# Mutating a nanobody against 7,8-dihydroneopterin aldolase

The target was 7,8-dihydroneopterin aldolase from the PVC group of bacteria.

Target sequence: MESKMDRIFIVDLKVMSLIGVYPEERESPQPLLINVALSCDLHAAGQSDVLEDTIDYHQLERSIVALVEESQVELLEVLAEQIAVLGLADMRVKEVVVRIEKTGALDASRAAAVEVIREQR

Starting nanobody, numbered sequentially along the chain: QVQLVETGGGLVQPGGSLRLSCTASGFTIEDETMTWYRQAPGKQRELVAVINSGNDSTNYTDSVRGRFTISRDNTKNMVYLQMNSLKPEDTAVYYCNVDGGYSWGQGTQVTVSS

Structure prediction before any mutation:
């Protein structure tokens, strides 16, 4: 895969989710900050001006919000894997990077975060 | 009113097959990304499969890849999940869903046991 492929970003998606293993975390949703990068060739859409030639990032954002808001998983890693499954559903996406920040999770740091990188099969 | 009704669940032996159906009303599935989720006893609801709007591209969680197939019939406004080579760990209530998270149906029980 080429390391300099075009990308589409979903930037700073803010969503509340039940996340974490501690009892208080299971009872109250916490804010998550999600960033998604999709590696895909944008040339065709840039020439045609046709939605079908690009990734529908609005639909993907809606799918991510739906997944995350109703999620009860405990680990950020699990949530990130599920978001990656959504991001790679379109075969034109060659790689997805999912970063999830759990703000306020650490005493001396702004956030705890995971980032997963998954390639298209 | 958006409504999703799952059918086709049942009791099946390991190695068996079932085809789940999801009937949608109140919206047109053609324009929406549709998903299947499942929830096993004592576990959290988890993503199983997704089918995108437009081009019908699909993806699956690793535990079902190669065994399950999601598909849709836009003329009937229905989504399907063909489940082959079923294992006891596939036992769960299965739900279909639409992006936008409007509502969950009642789900359909799949039980895989000898």
């Amino acid at each position: 895969m080429e390391s300099k492929m075009d990308r589409i970003f979903i930037v700073d998606l803010k969503v509340m989710s039940l996340i974490g293993v501690y009892p208080e975390e299971r009872e109250s949703p916490q804010p998550l900050l999600i960033n998604v990068a999709l590696s895909c060739d944008l040339h065709a859409a840039g020439q045609s001006d046709v939605l079908e030639d690009t990734i529908d990032y609005h639909q993907l954002e809606r799918s991510i919000v739906a997944l995350v808001e109703e999620s009860q998983v405990e680990l950020l890693e699990v949530l990130a894997e599920q978001i990656a499954v959504l991001g790679l559903a379109d075969m034109r996406v060659k790689e997805v990077v999912v970063r999830i920040e759990k703000t306020g999770a650490l005493d001396a740091s702004r956030a705890a975060a995971v980032e997963v990188i998954r390639e298209q099969r | 009113q958006v409504q999703l009704v799952e059918t086709g669940g049942g009791l099946v032996q390991p190695g068996g097959s079932l085809r789940l159906s999801c009937t949608a009303s109140g919206f047109t599935i053609e324009d929406e990304t549709m998903t299947w989720y499942r929830q096993a006893p004592g576990k959290q609801r988890e993503l199983v499969a997704v089918i995108n709007s437009g081009n019908d591209s699909t993806n699956y969680t690793d535990s079902v890849r190669g065994r399950f197939t999601i598909s849709r019939d836009n003329t009937k406004n229905m989504v399907y999940l063909q489940m082959n080579s079923l294992k006891p760990e596939d036992t769960a209530v299965y739900y279909c869903n639409v992006d936008g998270g409007y509502s969950w149906g009642q789900g359909t029980q799949v039980t895989v046991s000898s």

All structures here were computed rather than measured, so every effect on binding is a prediction.

## 1. p.Ser57Met/p.Asn59Met/p.Asp99Tyr

The first candidate, p.Ser57Met/p.Asn59Met/p.Asp99Tyr, ranked far worse than the starting design. In the nanobody's CDR2, Ser57 and Asn59 had hydrogen-bonded to the backbone of target Ala89 and Val85, respectively. In CDR3, Asp99 had bonded to target Gln59 and Ser63. Three small polar groups gave way to larger, greasier ones, and no reliable complex emerged. The starting design remained the template for the next mutation.

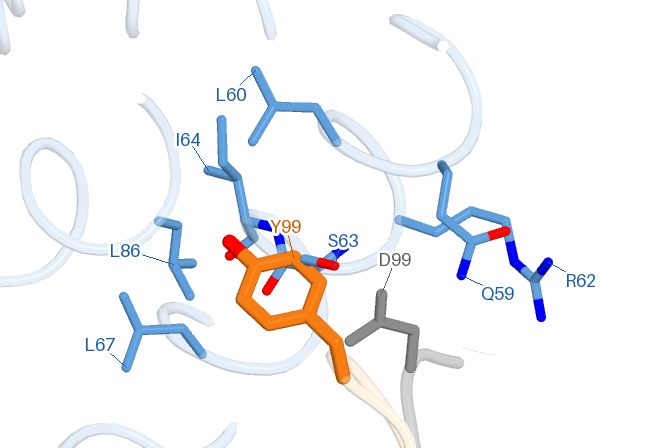
The p.Asp99Tyr mutation overlaid on the template's pose near target Gln59, Arg62 and Ser63, with the old side chain gray, the new one orange and target residues blue. Only one of the repeated predictions is pictured each time, with dashes for its possible hydrogen bonds; a bond that most other predictions lack is treated as absent in the text.

## 2. p.Asn55Val

Predicted affinity increased with p.Asn55Val, and this candidate became the template. Asn55 in CDR2 had formed a hydrogen bond with target Asp90, whereas valine made no lasting contact, so the contacts do not explain the gain. An exposed hydrogen bond may simply be worth little when water can satisfy both partners.

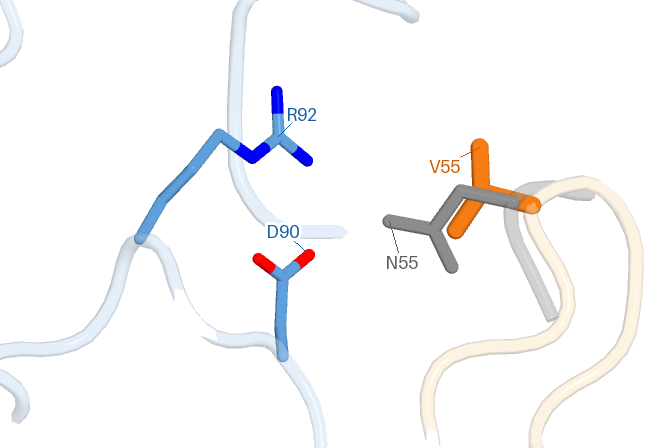
The p.Asn55Val mutation beside target Asp90 and Arg92.

## 3. p.Thr33Leu/p.Val50Asn/p.Ser57Gln

With p.Thr33Leu/p.Val50Asn/p.Ser57Gln, predicted affinity decreased sharply. In the template, Thr33 of CDR1 hydrogen-bonded to target Gln59, while Val50 and Ser57 of CDR2 rested against target Leu86 and Asp90. The candidate could not be placed with confidence. Removing a hydroxyl from a polar site and putting an amide against a leucine are both plausible costs, though neither was tested alone.

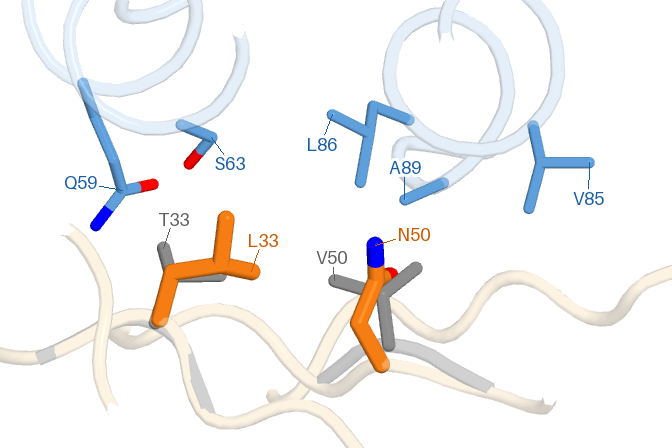
The p.Thr33Leu/p.Val50Asn mutations overlaid on the template's pose near target Gln59, Leu86 and Ala89.

## 4. p.Asn52Trp/p.Ser57Phe/p.Asp99Thr

The combination p.Asn52Trp/p.Ser57Phe/p.Asp99Thr ranked much worse and gave no dependable pose. Nanobody Asn52, in CDR2, had only grazed target Gln59, Ala89 and Asp90, and Ser57 also lay against Asp90. Aromatic rings at both positions may have crowded that surface. Threonine also replaced the Asp99 carboxylate beside target Arg62 and Ser63, so the cause remained uncertain.

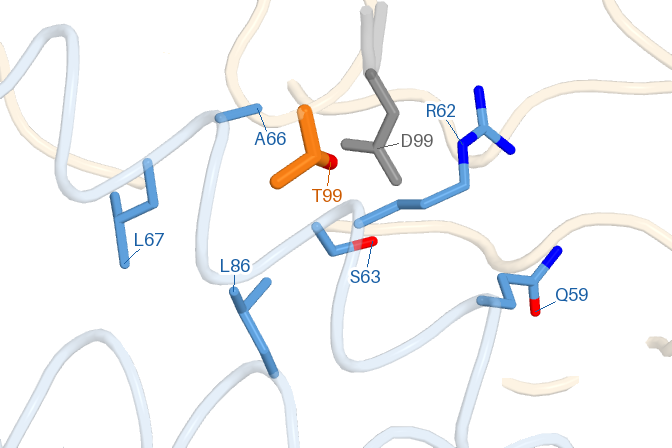
The p.Asp99Thr mutation overlaid on the template's pose near target Gln59, Arg62 and Ser63.

## 5. p.Gly101Leu

On its own, p.Gly101Leu caused a large decrease in predicted affinity. Gly101 in CDR3 had no persistent contact with the target, yet the leucine version had no convincing bound position. Lost contacts cannot account for that. Glycine permits backbone angles that other residues resist, and this short loop may have needed them.

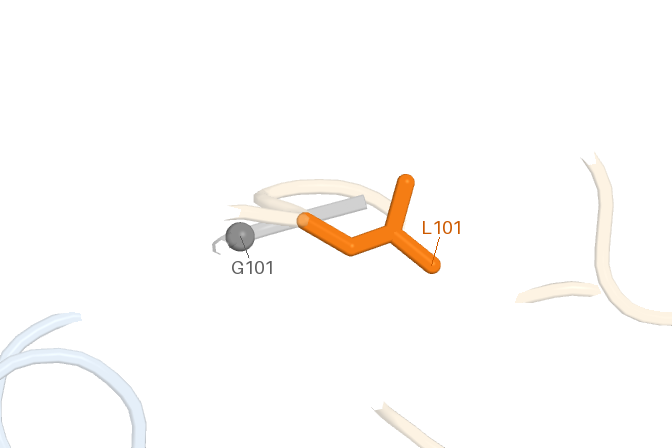
The p.Gly101Leu mutation, with no target residue close enough to be drawn.

## 6. p.Glu32Lys/p.Asn52Asp/p.Asp99Ser

Next came p.Glu32Lys/p.Asn52Asp/p.Asp99Ser, which ranked far below the template. Glu32 in CDR1 had formed a salt bridge with target Arg62, and lysine put a like charge in its place. The new Asp52 risked similar repulsion from target Asp90, while Ser99 changed the side chain that had bonded to target Ser63. The complex was too uncertain to show which change mattered.

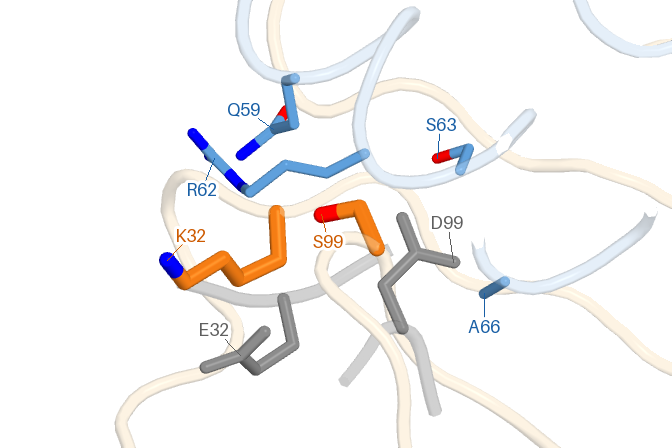
The p.Glu32Lys/p.Asp99Ser mutations near target Gln59, Arg62 and Ser63.

## 7. p.Thr33Asp/p.Gly54Gln/p.Asp99Ser

The combination p.Thr33Asp/p.Gly54Gln/p.Asp99Ser ranked far better, and all three mutations joined Val55 in the template.

Gly54 in CDR2 had made no regular contact. Glutamine reached a new patch, lying against target Asp56 and hydrogen-bonding to the backbone of target Leu51, Thr54 and Asp56. Its long side chain ends in an amide that both donates and accepts hydrogen bonds, a good match for exposed backbone. Nanobody Asp33 bonded to target Gln59, as threonine had, doing so through its backbone. Ser99 bonded to Gln59 too, in place of Asp99's contacts with target Arg62 and Ser63.

Elsewhere, the backbone of framework Leu47 gained a hydrogen bond to target Gln82, and nanobody Val50 and Asn52 settled against target Ala89. A backbone bond between nanobody Thr58 and that alanine was lost. No mutation can take sole credit, and Ser99 had also appeared in the much poorer sixth candidate.

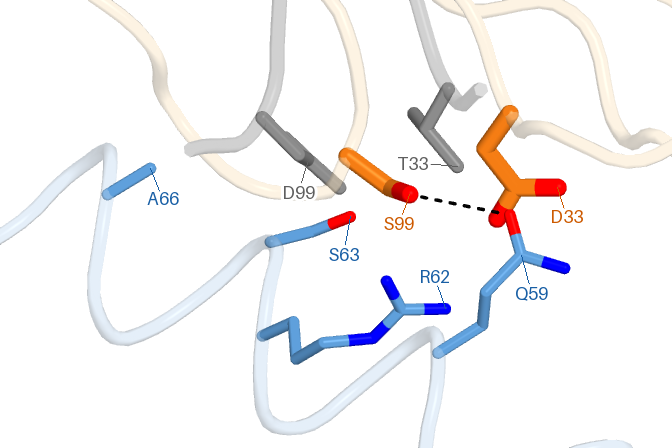
The p.Thr33Asp/p.Asp99Ser mutations near target Gln59, Arg62 and Ser63.

## 8. p.Asp33His/p.Asn59Met/p.Ser99Tyr

Predicted affinity decreased steeply for p.Asp33His/p.Asn59Met/p.Ser99Tyr. Nanobody Asp33 and Ser99 had both bonded to target Gln59, and rings at these positions may have overfilled the space around it. Methionine also removed the amide with which nanobody Asn59 held the backbone of target Val85. No trustworthy pose remained to separate these effects.

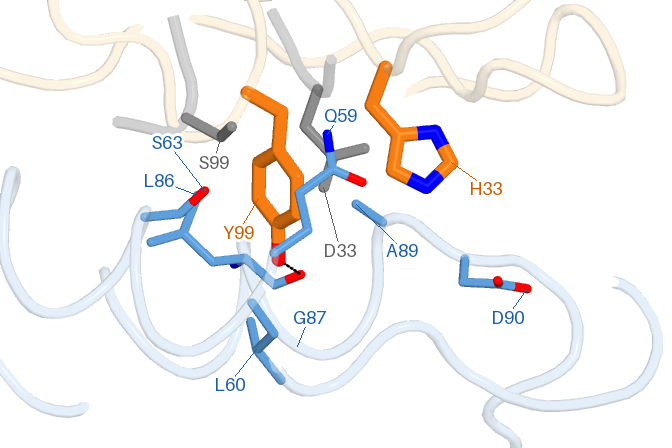
The p.Asp33His/p.Ser99Tyr mutations near target Gln59, Ser63 and Leu86.

## 9. p.Glu32Tyr

The single mutation p.Glu32Tyr left predicted affinity about unchanged, and the template kept Glu32. The salt bridge to target Arg62 disappeared, and tyrosine only brushed target Gln59. The charge pair therefore looked dispensable, perhaps because water competes well for surface charges. Whether lysine alone would be tolerated remained open.

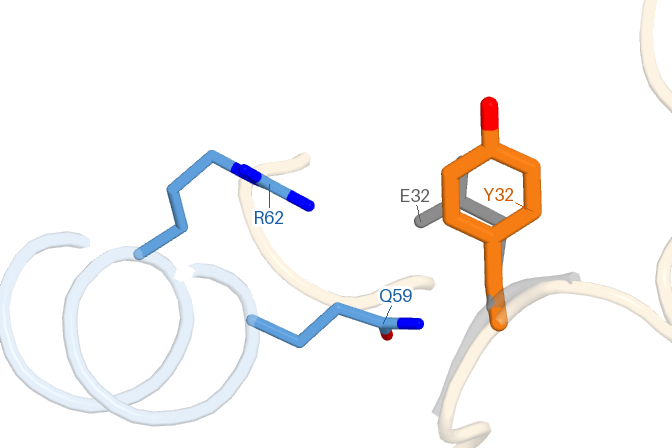
The p.Glu32Tyr mutation beside target Gln59 and Arg62.

## 10. p.Ser57Gly/p.Ser99Arg/p.Gly101Leu

The candidate carrying p.Ser57Gly/p.Ser99Arg/p.Gly101Leu ranked much worse. Nanobody Ser57 had been bonding to the backbone of target Ala89 and Met91, whereas glycine only skimmed Ala89. Arg99 lay along target Gln59, Arg62 and Ser63, but lost serine's hydrogen bond and brought positive charge close to Arg62. Leu101, already costly alone, lost glycine's faint contact with target Ala66.

The nanobody also lost the Glu32 salt bridge and the backbone bonds from Asp33 and Leu47. New contacts, Gln54 with target Ile55 and Thr58 with target Ala89, evidently did not compensate.

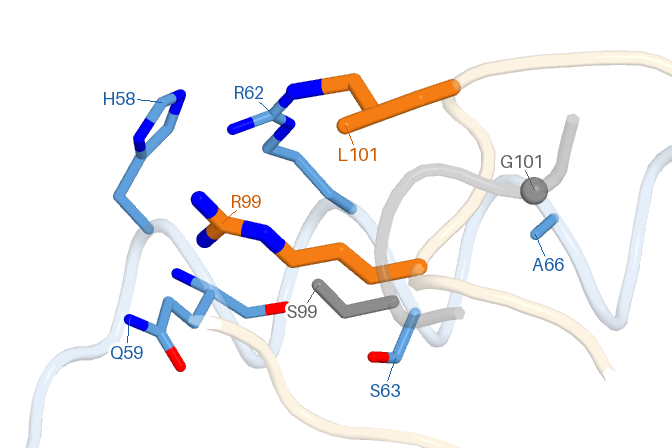
The p.Ser99Arg/p.Gly101Leu mutations near target Gln59, Arg62, Ser63 and Ala66.

## 11. p.Val50Tyr/p.Asn59Tyr/p.Ser99Ala

A large decrease in predicted affinity followed p.Val50Tyr/p.Asn59Tyr/p.Ser99Ala, with no credible complex. Nanobody Val50 had fitted against target Leu86 and Ala89, and Asn59 against target Val85, Leu88 and Ala89. This hydrophobic helix face might seem to invite aromatics, but tyrosines may have been too bulky. Alanine also removed the Ser99 hydroxyl next to target Gln59.

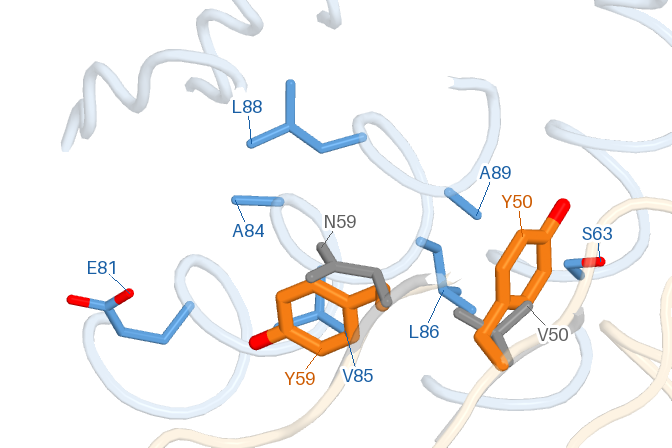
The p.Val50Tyr/p.Asn59Tyr mutations overlaid on the template's pose near target Val85, Leu86, Leu88 and Ala89.

## 12. p.Asp31Asn/p.Ser53Gln/p.Ser99Asp

The set p.Asp31Asn/p.Ser53Gln/p.Ser99Asp ranked far worse, and its placement was unresolved. All three original residues had hydrogen-bonded to target Gln59: Asp31 through its backbone from CDR1, Ser53 from CDR2 and Ser99 from CDR3. The replacements were all polar, which suggests that size and geometry mattered too. Asp99 had been accommodated in earlier templates, so aspartate was not inherently incompatible there.

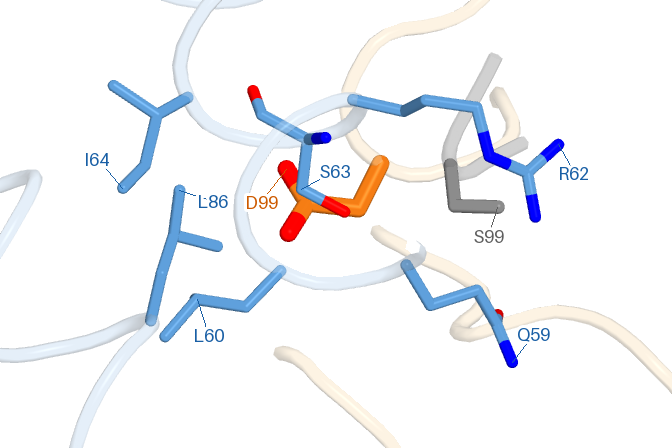
The p.Ser99Asp mutation overlaid on the template's pose near target Gln59, Arg62 and Ser63.

## 13. p.Asp33Ser/p.Ser53Tyr/p.Asn59Met

For p.Asp33Ser/p.Ser53Tyr/p.Asn59Met, predicted affinity decreased greatly. Nanobody Asp33 and Ser53 had both bonded to target Gln59. Serine could in principle preserve the backbone bond at position 33, but tyrosine at 53 would move the hydroxyl far outward. Met59 again lacked an amide for target Val85. Without a reliable pose, these remained possibilities.

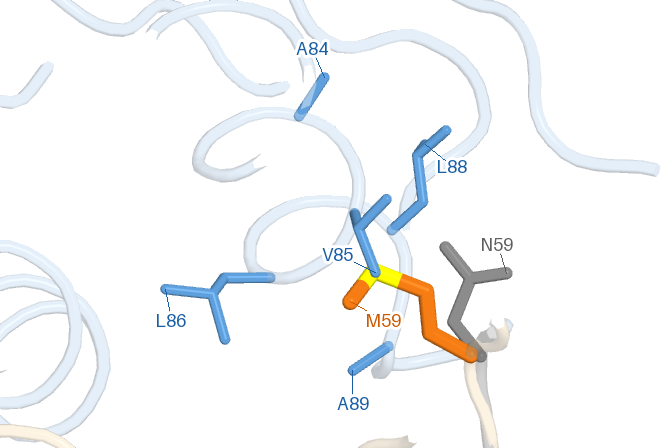
The p.Asn59Met mutation overlaid on the template's pose near target Val85, Leu88 and Ala89.

## 14. p.Asn59Met

Tested alone, p.Asn59Met ranked far worse and left the binding mode uncertain. Methionine might suit target Val85, Leu88 and Ala89 in hydrophobicity, but it cannot replace asparagine's hydrogen bond to the Val85 backbone. The site apparently wanted a compact polar group, consistent with the poor ranking of every candidate carrying Met59 or Tyr59.

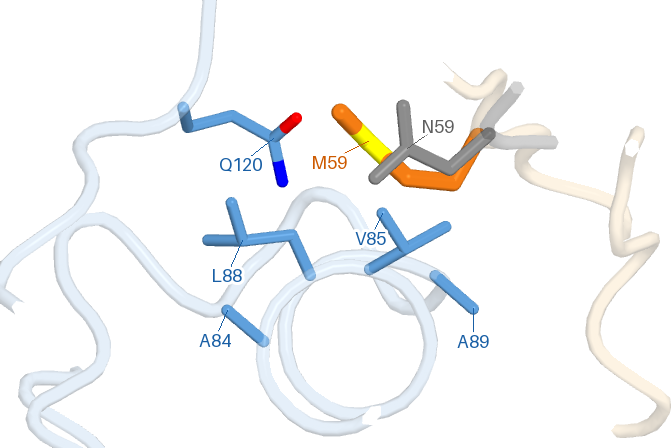
The p.Asn59Met mutation beside target Ala84, Val85, Leu88 and Ala89.

## 15. p.Ser99Leu

Predicted affinity decreased heavily with p.Ser99Leu, and no well-defined complex formed. Nanobody Ser99 had nestled against target Gln59 and hydrogen-bonded to it. Leucine added bulk and removed the hydroxyl, and either could have hurt. Small and polar seemed the best fit, although other candidates showed that this alone was no guarantee.

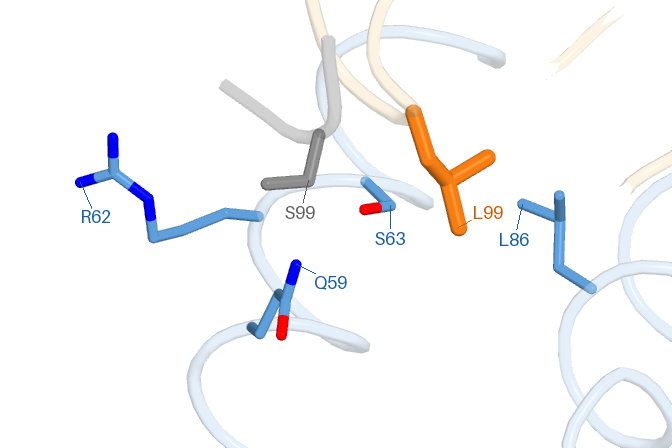
The p.Ser99Leu mutation near target Gln59, Arg62, Ser63 and Leu86.

## 16. p.Asn52Ala

The p.Asn52Ala candidate ranked far below the template. Alanine still touched target Ala89 and Asp90, as asparagine had, so the local contacts do not explain the size of the drop. Farther away, nanobody Leu47 lost its backbone bond to target Gln82. Asn52 may have helped shape CDR2 and so set how the whole nanobody sat.

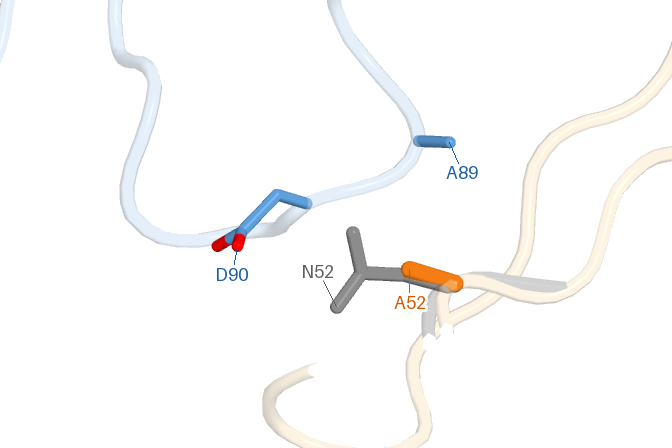
The p.Asn52Ala mutation beside target Ala89 and Asp90.

## 17. p.Ser57Arg

With p.Ser57Arg, predicted affinity decreased markedly and no pose could be trusted. Nanobody Ser57 had tucked against target Met91 and bonded to the backbone of Ala89 and Met91. Arginine might have paired with target Asp90, but was probably too long for this spot, and target Arg92 was nearby. Serine's short reach and hydroxyl seemed to matter together, since larger residues and glycine all appeared only in much poorer candidates.

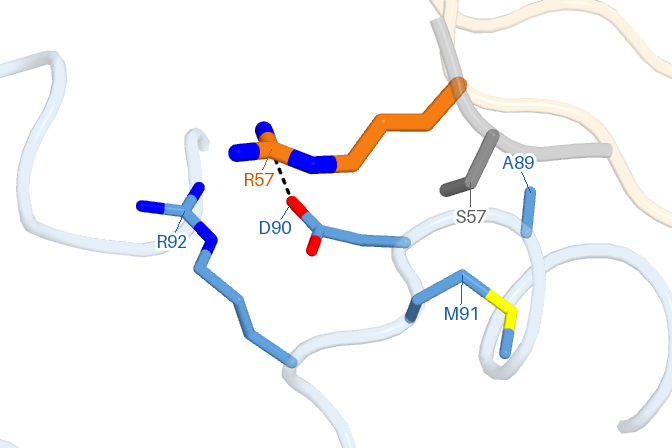
The p.Ser57Arg mutation near target Ala89, Asp90, Met91 and Arg92.

## The best design and what the target wants

The seventh candidate was the best overall. It carried p.Thr33Asp/p.Gly54Gln/p.Asn55Val/p.Asp99Ser, ranked far better than the start and had a confidently predicted interface.

Final sequence: QVQLVETGGGLVQPGGSLRLSCTASGFTIEDEDMTWYRQAPGKQRELVAVINSQVDSTNYTDSVRGRFTISRDNTKNMVYLQMNSLKPEDTAVYYCNVSGGYSWGQGTQVTVSS

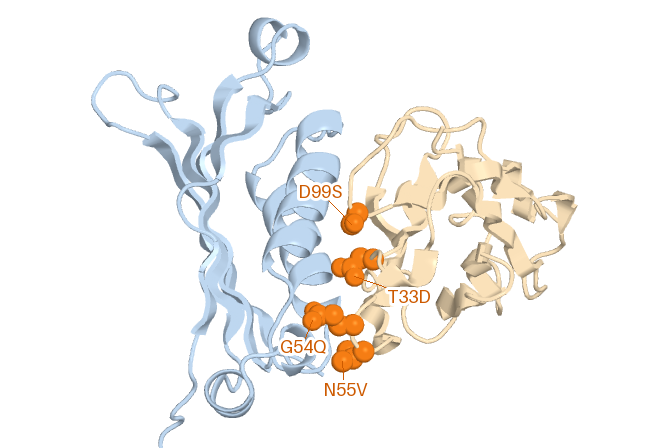
The whole final complex, with the target pale blue, the nanobody pale orange and side chains that differ from the start as orange spheres.

The predictions favored a compact polar network around target Gln59, supplied by nanobody Ser53, Ser99 and the backbones of Asp31 and Asp33. They also favored hydrogen bonds to the target's backbone: Asn59 to Val85, Ser57 to Ala89 and Met91, and Gln54 to Leu51, Thr54 and Asp56. Single mutations supported keeping Ser57, Asn59 and Ser99, along with Asn52 and Gly101, whose roles may have been structural. Gln54 improved the design only as part of a set.

Aliphatic side chains at nanobody positions 47 and 50 covered the hydrophobic helix face around target Val85, Leu86 and Ala89. Valine was preferred to asparagine at 55, and in the final model lay against target Asp90 and Arg92. Framework Tyr37, Gln44 and Trp104 met target Leu67, Gln72 and Glu70, respectively, but were never varied. Position 32 accepted tyrosine in place of its salt bridge.

The changes to avoid, on these predictions, were bulky replacements at nanobody positions 57, 59, 99 and 101, removal of the Asn52 amide, and probably positive charge facing target Arg62.